A glutamate on a helix, reached by two of the starting nanobody's arginines, stood out in this site on an HMA domain-containing protein from Marchantiales. All structures were computed, and every effect on binding reflects a prediction about the modelled interface rather than a measurement.

Target: MSNSGYNEFFNYMPQLVQEDGSSDEDEGLITVVLKMPLLTDESEERVQQKLKAVEGVSSVHIDVTRHKVTVKGTAEPATVLAKARKVMPQTELW

Starting nanobody: QVQLVESGGGLVQAEGSLRLSCLVSGDVSDIQSEGWYRQAPGKQREFVARIYSDGTIHYADSVRGRFTISKDNSKKTLYLQMGSLQPEDTAVYYCRLNAGNFYWGQGTQVTVSS

Modelled complex:
Amino acid sequence: MSNSGYNEFFNYMPQLVQEDGSSDEDEGLITVVLKMPLLTDESEERVQQKLKAVEGVSSVHIDVTRHKVTVKGTAEPATVLAKARKVMPQTELW
Amino acid sequence: QVQLVESGGGLVQAEGSLRLSCLVSGDVSDIQSEGWYRQAPGKQREFVARIYSDGTIHYADSVRGRFTISKDNSKKTLYLQMGSLQPEDTAVYYCRLNAGNFYWGQGTQVTVSS
């Protein structure tokens, strides 16, 4: 895999909110990390949209290559997991 | 308002090359990834290439080794360099921005003749 464009990609993008640093101090914020093993490049958009629609979810970050989904917000972990399993029954906590 | 405008499509002979551009305008935060998708007549839209915010790049198997995704931060422009083009690469190519919501361009036609 080529790294030739690696260093240039961050120059115009806003820095991503780091899951462990900048949001831990907000009252009530919860991070749920999921493994969704059937994620594909073609299903990414629908999965992200469905999880973002859950009440209390602020952001959804998907890494298709690792099948890793990070959900942040005020929604309880059990609620997030239940919704994710409706989308993809094989979903597990990371 | 976030807008994505593709350009660079056209008609090219097999084994030829094209470079697609996608200009991103408007204010956008929390970019997670930028990428290219394509849709051939009568087929579902399919993934082509993606750059994640951490610089990681992923290609569909069908284009790996022939296509190169890149971006120019100073111009807010995403590129797709397409080489060794074949008739099966004929499609409307769309750029996509994922910043929590998904934003799509209008598409640019690429036609590869044999």
């Amino acid at each position: 895999m080529s790294n030739s464009g690696y260093n240039e990609f961050f120059n115009y993008m806003p820095q991503l909110v780091q899951e462990d640093g900048s949001s831990d101090e907000d009252e009530g914020l919860i991070t749920v990390v999921l493994k969704m093993p059937l994620l594909t490049d073609e299903s990414e958009e629908r999965v992200q949209q469905k999880l973002k629609a859950v009440e209390g979810v602020s952001s959804v970050h998907i890494d298709v290559t690792r099948h890793k989904v990070t959900v942040k917000g005020t929604a309880e972990p059990a609620t997030v997991l239940a919704k994710a399993r409706k989308v993809m029954p094989q979903t597990e906590l990371w | 308002q976030v807008q994505l405008v593709e350009s660079g499509g056209g008609l090219v002979q097999a084994e030829g090359s094209l470079r697609l551009s996608c200009l991103v305008s408007g204010d956008v935060s929390d970019i997670q990834s930028e990428g290219w998708y394509r849709q051939a007549p009568g087929k579902q839209r399919e993934f082509v290439a993606r750059i994640y915010s951490d610089g990681t790049i992923h290609y569909a198997d069908s284009v790996r080794g022939r296509f190169t995704i890149s971006k120019d931060n100073s111009k807010k422009t995403l590129y797709l360099q397409m080489g060794s083009l074949q008739p099966e690469d004929t499609a409307v190519y769309y750029c996509r921005l994922n910043a929590g919501n998904f934003y799509w361009g209008q598409g640019t036609q690429v036609t590869v003749s044999s």

Numbering is sequential along each chain, not an antibody scheme. That glutamate, target E44, lay near acidic D41 and E45, with Q48 and K52 further along the helix and V60 to D63 on a strand. Each candidate modified the running best, initially the starting nanobody.

## Candidate 1

With R to I at position 50, S to N at 53 and G to H at 100, predicted affinity fell sharply. Binder R50, in CDR2, had formed salt bridges with target D41 and E44, which isoleucine cannot make. No reliable pose emerged to separate the effects.

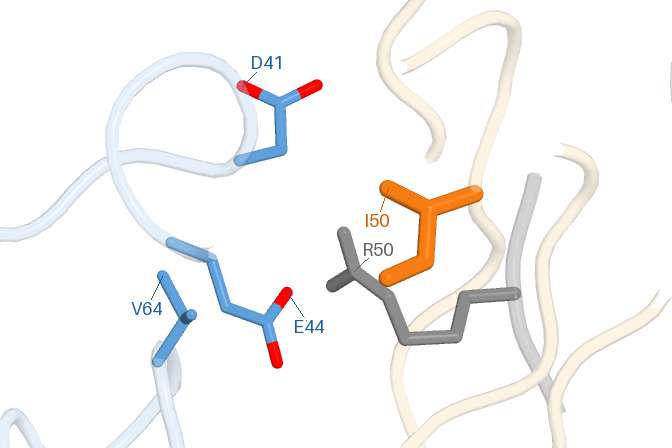
R to I at position 50 near target D41, E44 and V64, with the old side chain gray, the new orange and target residues blue. The close-ups each come from a single predicted structure, whose polar contacts are dashed; the text follows the consensus of the predictions, so the two can differ.

## Candidate 2

In the presence of Q to D at position 32, R to Y at 50 and G to I at 100, modelled binding appeared greatly diminished. Binder Q32, in CDR1, had hydrogen bonded to the target's V60 backbone, and the backbone of G100, in CDR3, to target Q48 and K52. Isoleucine may have crowded that spot, but the complex was too uncertain to tell.

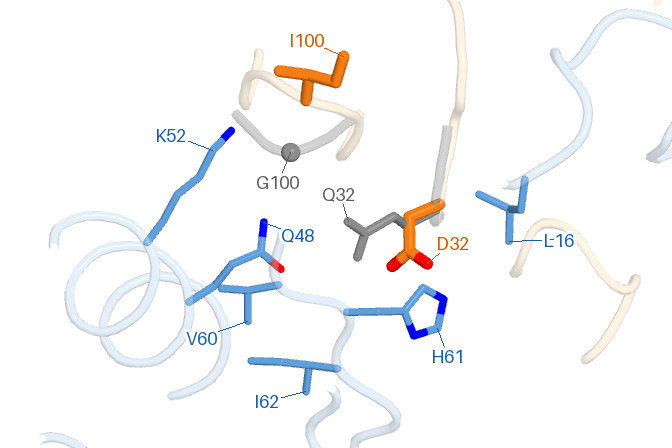
Q to D at 32 and G to I at 100, overlaid on the earlier pose near target Q48, K52, V60 and H61.

## Candidate 3

As a result of V to L at position 28, S to I at 53 and R to H at 96, much predicted affinity was lost. Only binder R96 had held a steady contact, a salt bridge to target E44. Shorter, mostly neutral histidine was therefore a plausible culprit, though no dependable pose showed it.

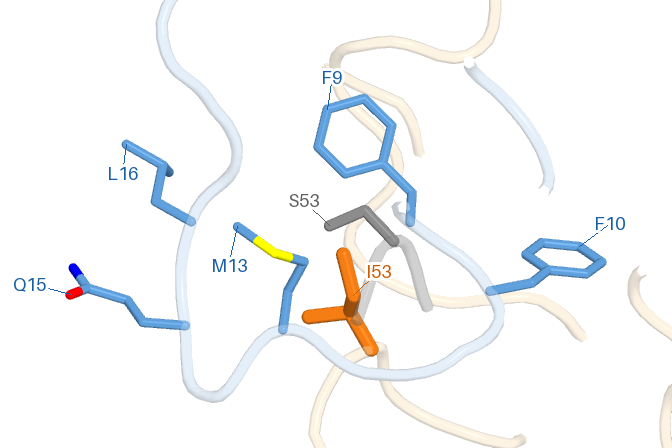
S to I at 53 near target F9, F10, M13 and L16.

## Candidate 4

With R to Y at position 50 and Y to P at 52, computed affinity dropped steeply, and the binder could not be placed reliably. Binder Y52 had hydrogen bonded to the target's V64 backbone. Proline lacks a donor and may also have distorted CDR2.

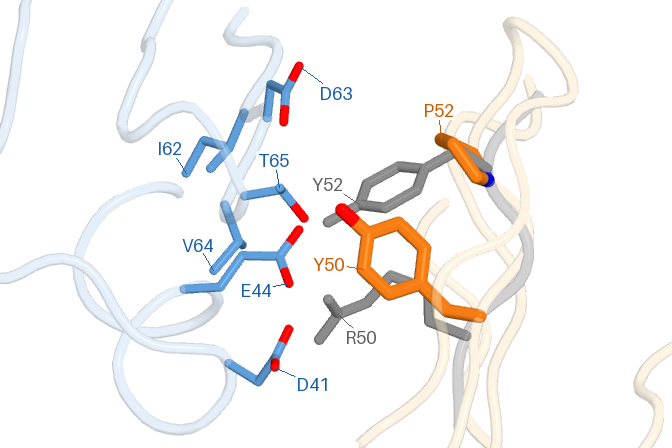
R to Y at 50 and Y to P at 52 near target D41, E44 and V64.

## Candidate 5

In the presence of H to E at position 58 and G to D at 100, predicted binding appeared diminished. Binder H58 had hydrogen bonded to target D41, which a glutamate might repel, although the placement was too doubtful to check.

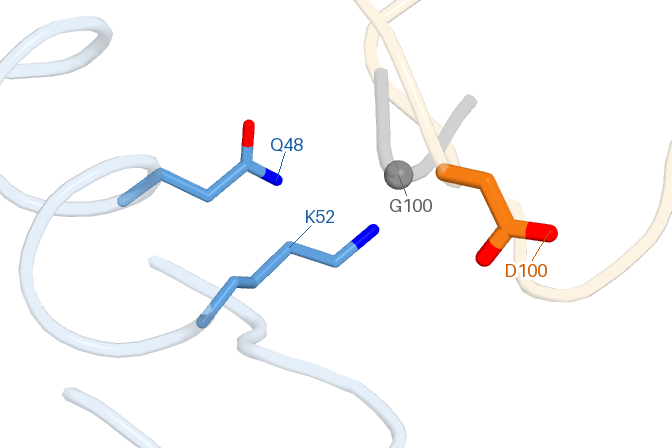
G to D at 100 near target Q48 and K52.

## Candidate 6

As a result of R to T at position 50 and G to T at 55, predicted affinity was gained. The arginine's salt bridges disappeared, and neither threonine made steady contact. The binder repositioned, letting its framework Y37 hydrogen bond to the target's D41 backbone. That may have helped, but the contacts did not fully explain the gain. This became the running best.

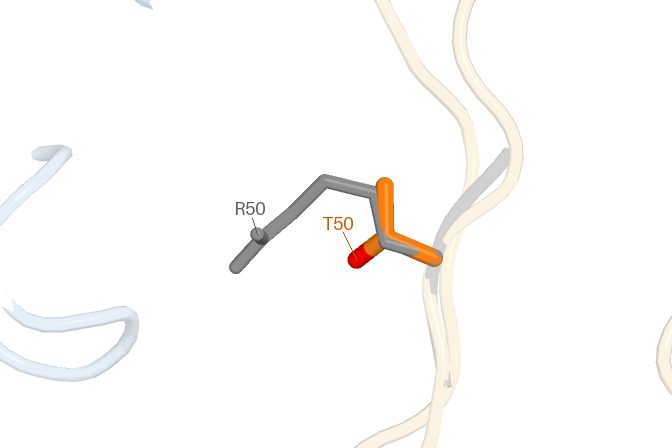
R to T at 50, with the old binder overlaid on the new pose and no target residue close enough to draw.

## Candidate 7

With T to K at position 50, N to D at 101 and F to Y at 102, modelled affinity rose. Binder K50 restored the salt bridges to target D41 and E44. In CDR3, D101 formed a salt bridge with target K52, which asparagine had only grazed, and Y102 added hydrogen bonds to target E44 and Q48. As the binder resettled, its N98 also reached E44.

Matching charges at both ends of the site probably helped, though no replacement was isolated. All three were carried forward.

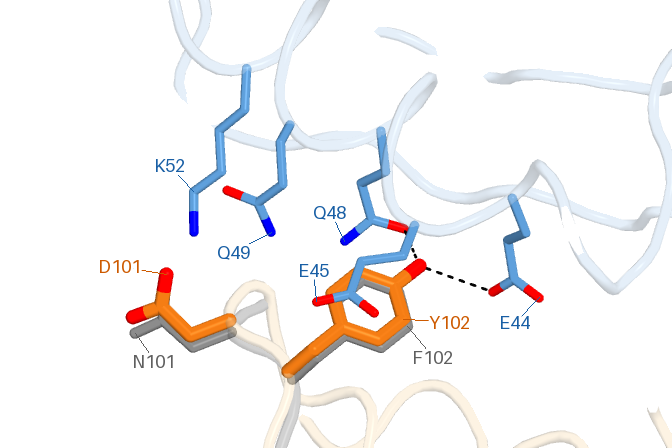
F to Y at 102 and N to D at 101 near target E44, E45, Q48 and K52.

## Candidate 8

In the presence of Q to I at position 32 and H to Q at 58, computed binding appeared much weaker, with no trustworthy pose. Isoleucine could not reproduce the glutamine's hydrogen bond to target V60, and glutamine may have fitted poorly where histidine had met target D41 and T65.

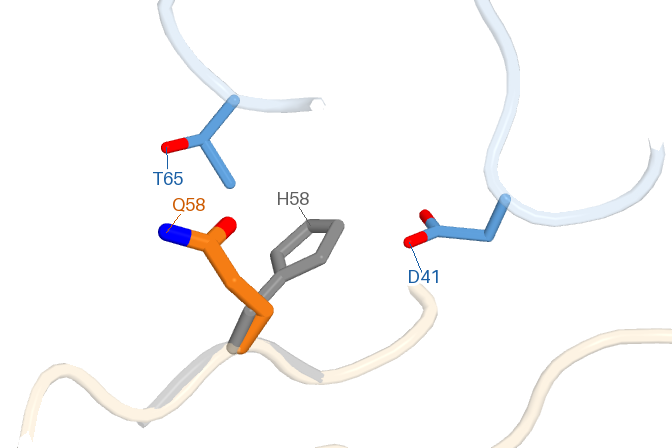
H to Q at 58, overlaid on the earlier pose near target D41 and T65.

## Candidate 9

As a result of R to K at position 96 and N to K at 98, considerable predicted affinity was lost. Binder K96 paired with target E45 instead of E44, while K98 kept the asparagine's bond to target Q48 but not to E44. The binder moved, losing its bonds to target V60 and K52. Positive charge alone was apparently not enough.

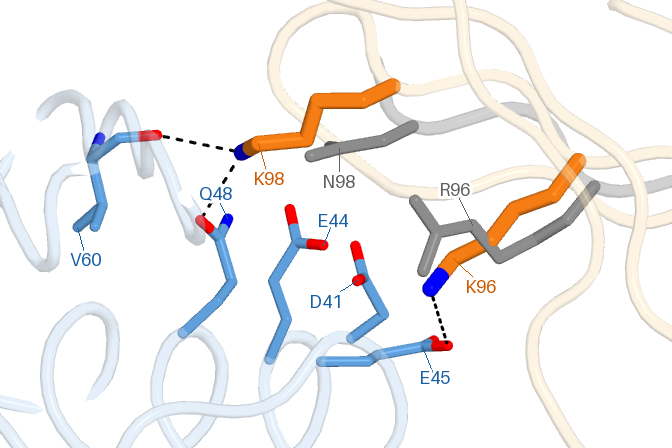
N to K at 98 and R to K at 96 near target E44, E45 and Q48.

## Candidate 10

With N to R at position 98 and Y to F at 102, expected affinity fell heavily. Binder R98 formed a salt bridge with target E44 and reached the backbone of V60 and I62, while F102 lacked the tyrosine's hydrogen bonds. Binder Q32 lost target V60, and G100 lost target K52. The long arginine may have gained its contacts by displacing its neighbours.

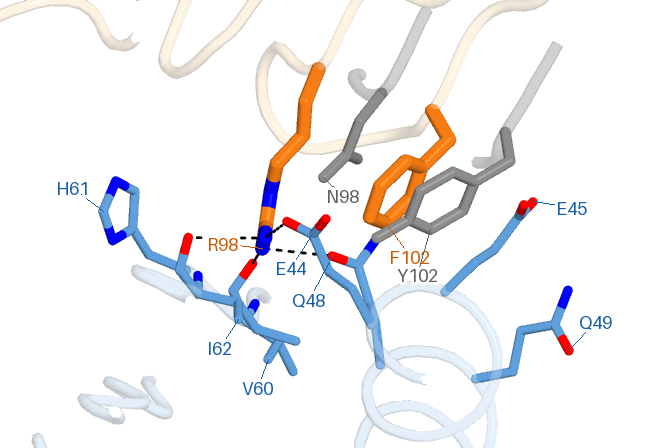
Y to F at 102 and N to R at 98 near target E44, Q48, V60 and I62.

## Candidate 11

In the presence of S to R at position 33 and Y to R at 52, predicted binding appeared severely diminished. The serine had only brushed target E44, while the tyrosine had rested against target D63 and bonded to V64. Two arginines may have been too bulky, but no credible pose confirmed this.

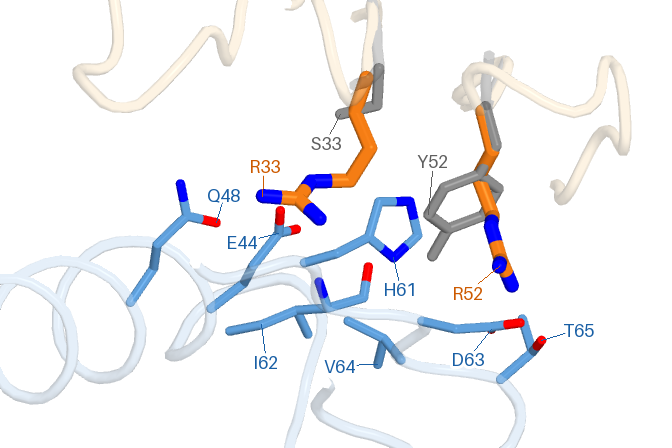
Y to R at 52 and S to R at 33, overlaid on the earlier pose near target E44, D63 and V64.

## Candidate 12

As a result of S to K at position 33 and Y to M at 52, modelled affinity was lost. Binder K33 bonded to target E44 and the I62 backbone, but M52 kept none of the tyrosine's contacts. In the altered pose, binder K50 lost E44, perhaps through competition between lysines, and binder Q32 and H58 lost their hydrogen bonds.

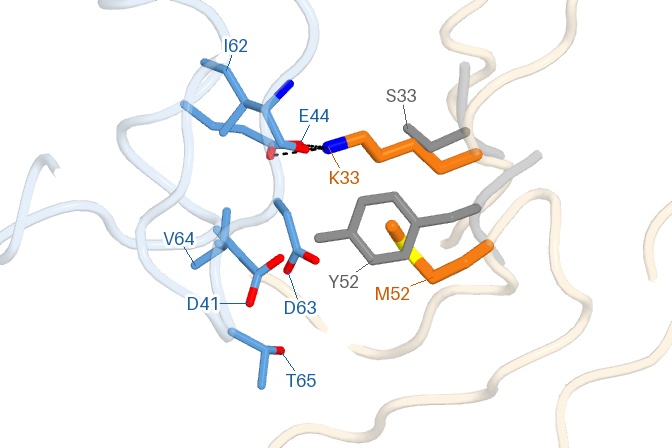
Y to M at 52 and S to K at 33 near target E44, I62 and V64.

## Candidate 13

With N to G at position 98 and D to P at 101, predicted affinity declined. Glycine gave up the bonds to target E44 and Q48, and proline the salt bridge to target K52. Binder Y37 found E44 as the complex rearranged, but Q32, G100 and Y102 each lost a hydrogen bond, suggesting that CDR3 had helped hold the orientation.

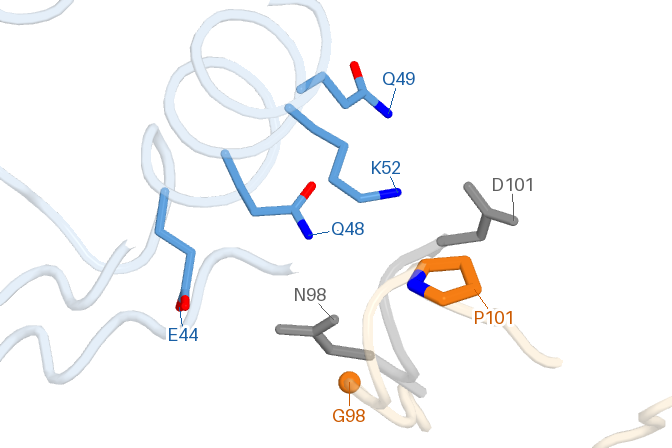
N to G at 98 and D to P at 101 near target E44, Q48 and K52.

## Candidate 14

In the presence of D to N at position 30 and Y to F at 102, computed binding appeared enhanced. Neither residue at 30 made steady contact. Binder F102 still lay against target E45 and Q48, but the tyrosine's hydrogen bonds vanished, as did that between binder N98 and target E44.

These contacts did not explain the gain, though shedding a negative charge may have suited the acidic target. The result also pointed toward R98 as the problem in candidate 10. This became the running best.

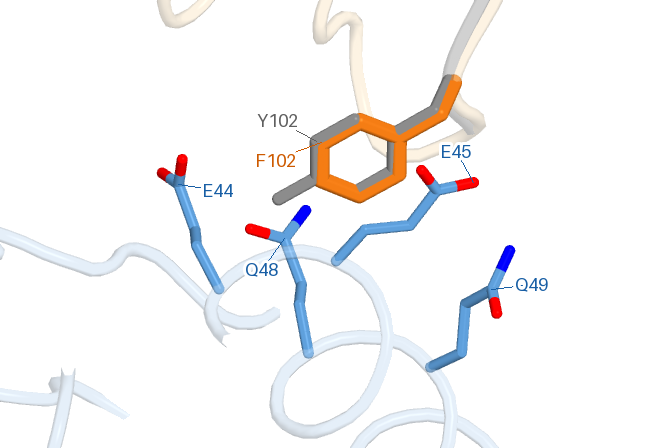
Y to F at 102 near target E44, E45 and Q48.

## Candidate 15

As a result of Y to F at position 52 and R to V at 96, a great deal of predicted affinity was lost. Binder F52 touched target V64 without hydrogen bonding, and V96 abandoned the salt bridge to target E44. After the binder moved, its N98 regained E44 and its K50 and H58 pressed against target D41, but its Y37 lost D41. The new contacts apparently could not compensate.

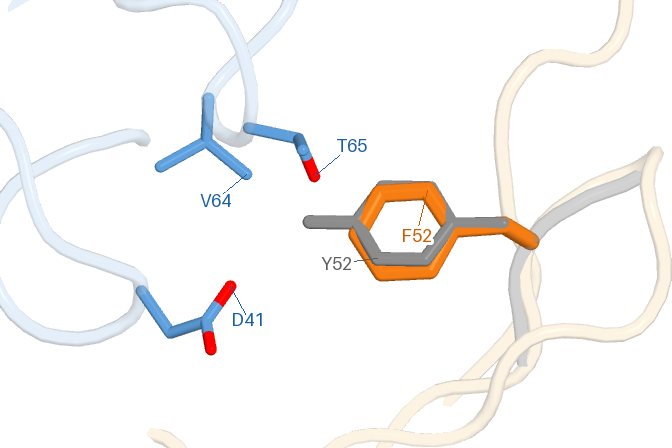
Y to F at 52 near target D41, V64 and T65, with the old binder overlaid on the new pose.

## Candidate 16

With K to F at position 50, H to P at 58 and G to I at 100, modelled affinity plunged, leaving no convincing pose. Binder K50 and H58 had both bonded to target D41, and nonpolar replacements probably suited that carboxylate poorly.

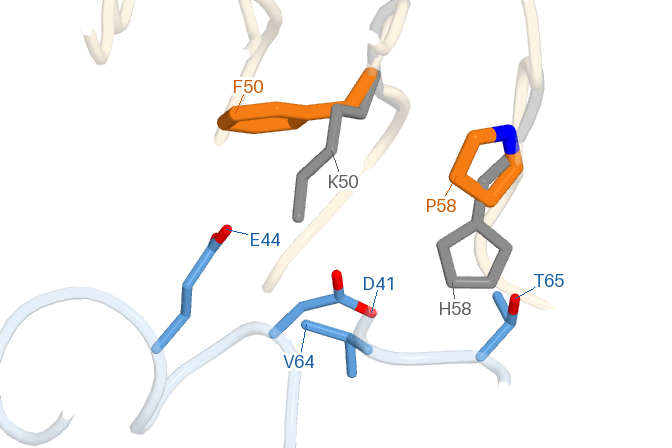
K to F at 50 and H to P at 58, overlaid on the earlier pose near target D41, E44 and T65.

## Candidate 17

In the presence of Q to D at position 32 and Y to L at 52, predicted binding appeared far weaker. The binder docked differently, with its D32 hydrogen bonding to target H61 and its L52 just skimming target T65. The bonds to the target's V60 and V64 backbone were gone, suggesting that they had steadied the earlier arrangement.

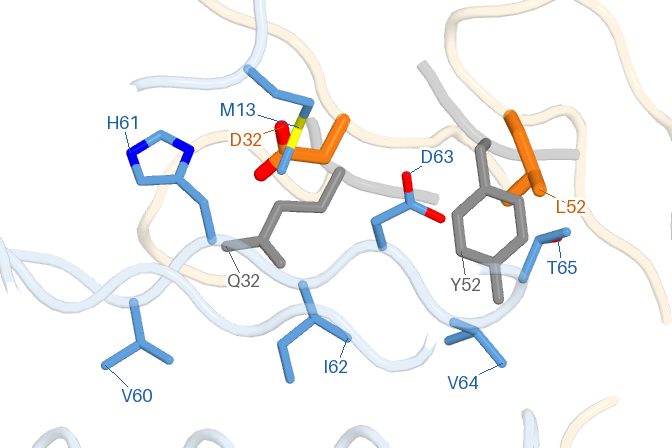
Q to D at 32 and Y to L at 52 near target V60, H61, V64 and T65.

## What this target wants

Candidate 14 was the best overall, carrying N30, K50, T55 and D101 as its differences from the start. It was predicted to bind far better than the starting nanobody, with a moderately confident interface.

Final nanobody: QVQLVESGGGLVQAEGSLRLSCLVSGDVSNIQSEGWYRQAPGKQREFVAKIYSDTTIHYADSVRGRFTISKDNSKKTLYLQMGSLQPEDTAVYYCRLNAGDFYWGQGTQVTVSS

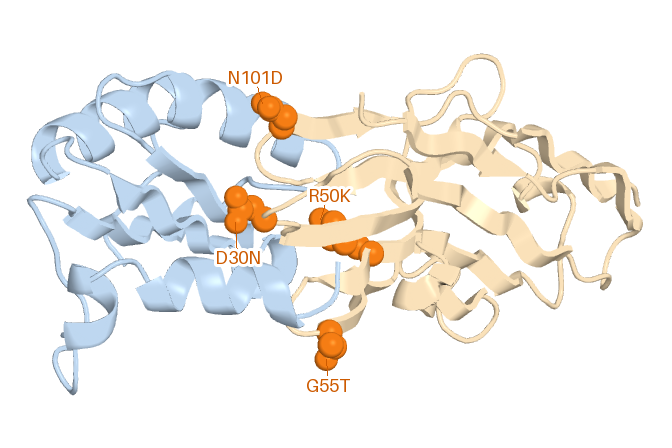
The final complex, with the target pale blue, the binder pale orange and side chains differing from the start as orange spheres.

The predictions favored well-placed opposite charges: binder R96 against target E44, K50 against D41 and E44, and D101 against K52. Position 50 also tolerated threonine, whereas every candidate replacing R96 fared much worse.

Around these, they favored hydrogen bonds from binder Q32 and Y52 to the target backbone, H58 to target D41, and compact N98 to target Q48. An aromatic ring at 102 lay along the helix without needing a hydroxyl, while the binder's framework Y37, F47 and W104 met target D41, E42 and E45.

The predictions disfavored extra long, positive side chains at binder positions 33 and 98, large hydrophobic ones at 50, prolines in the contacting loops, and replacing Y52 or G100. Because replacements always came in groups, these preferences remain inferences.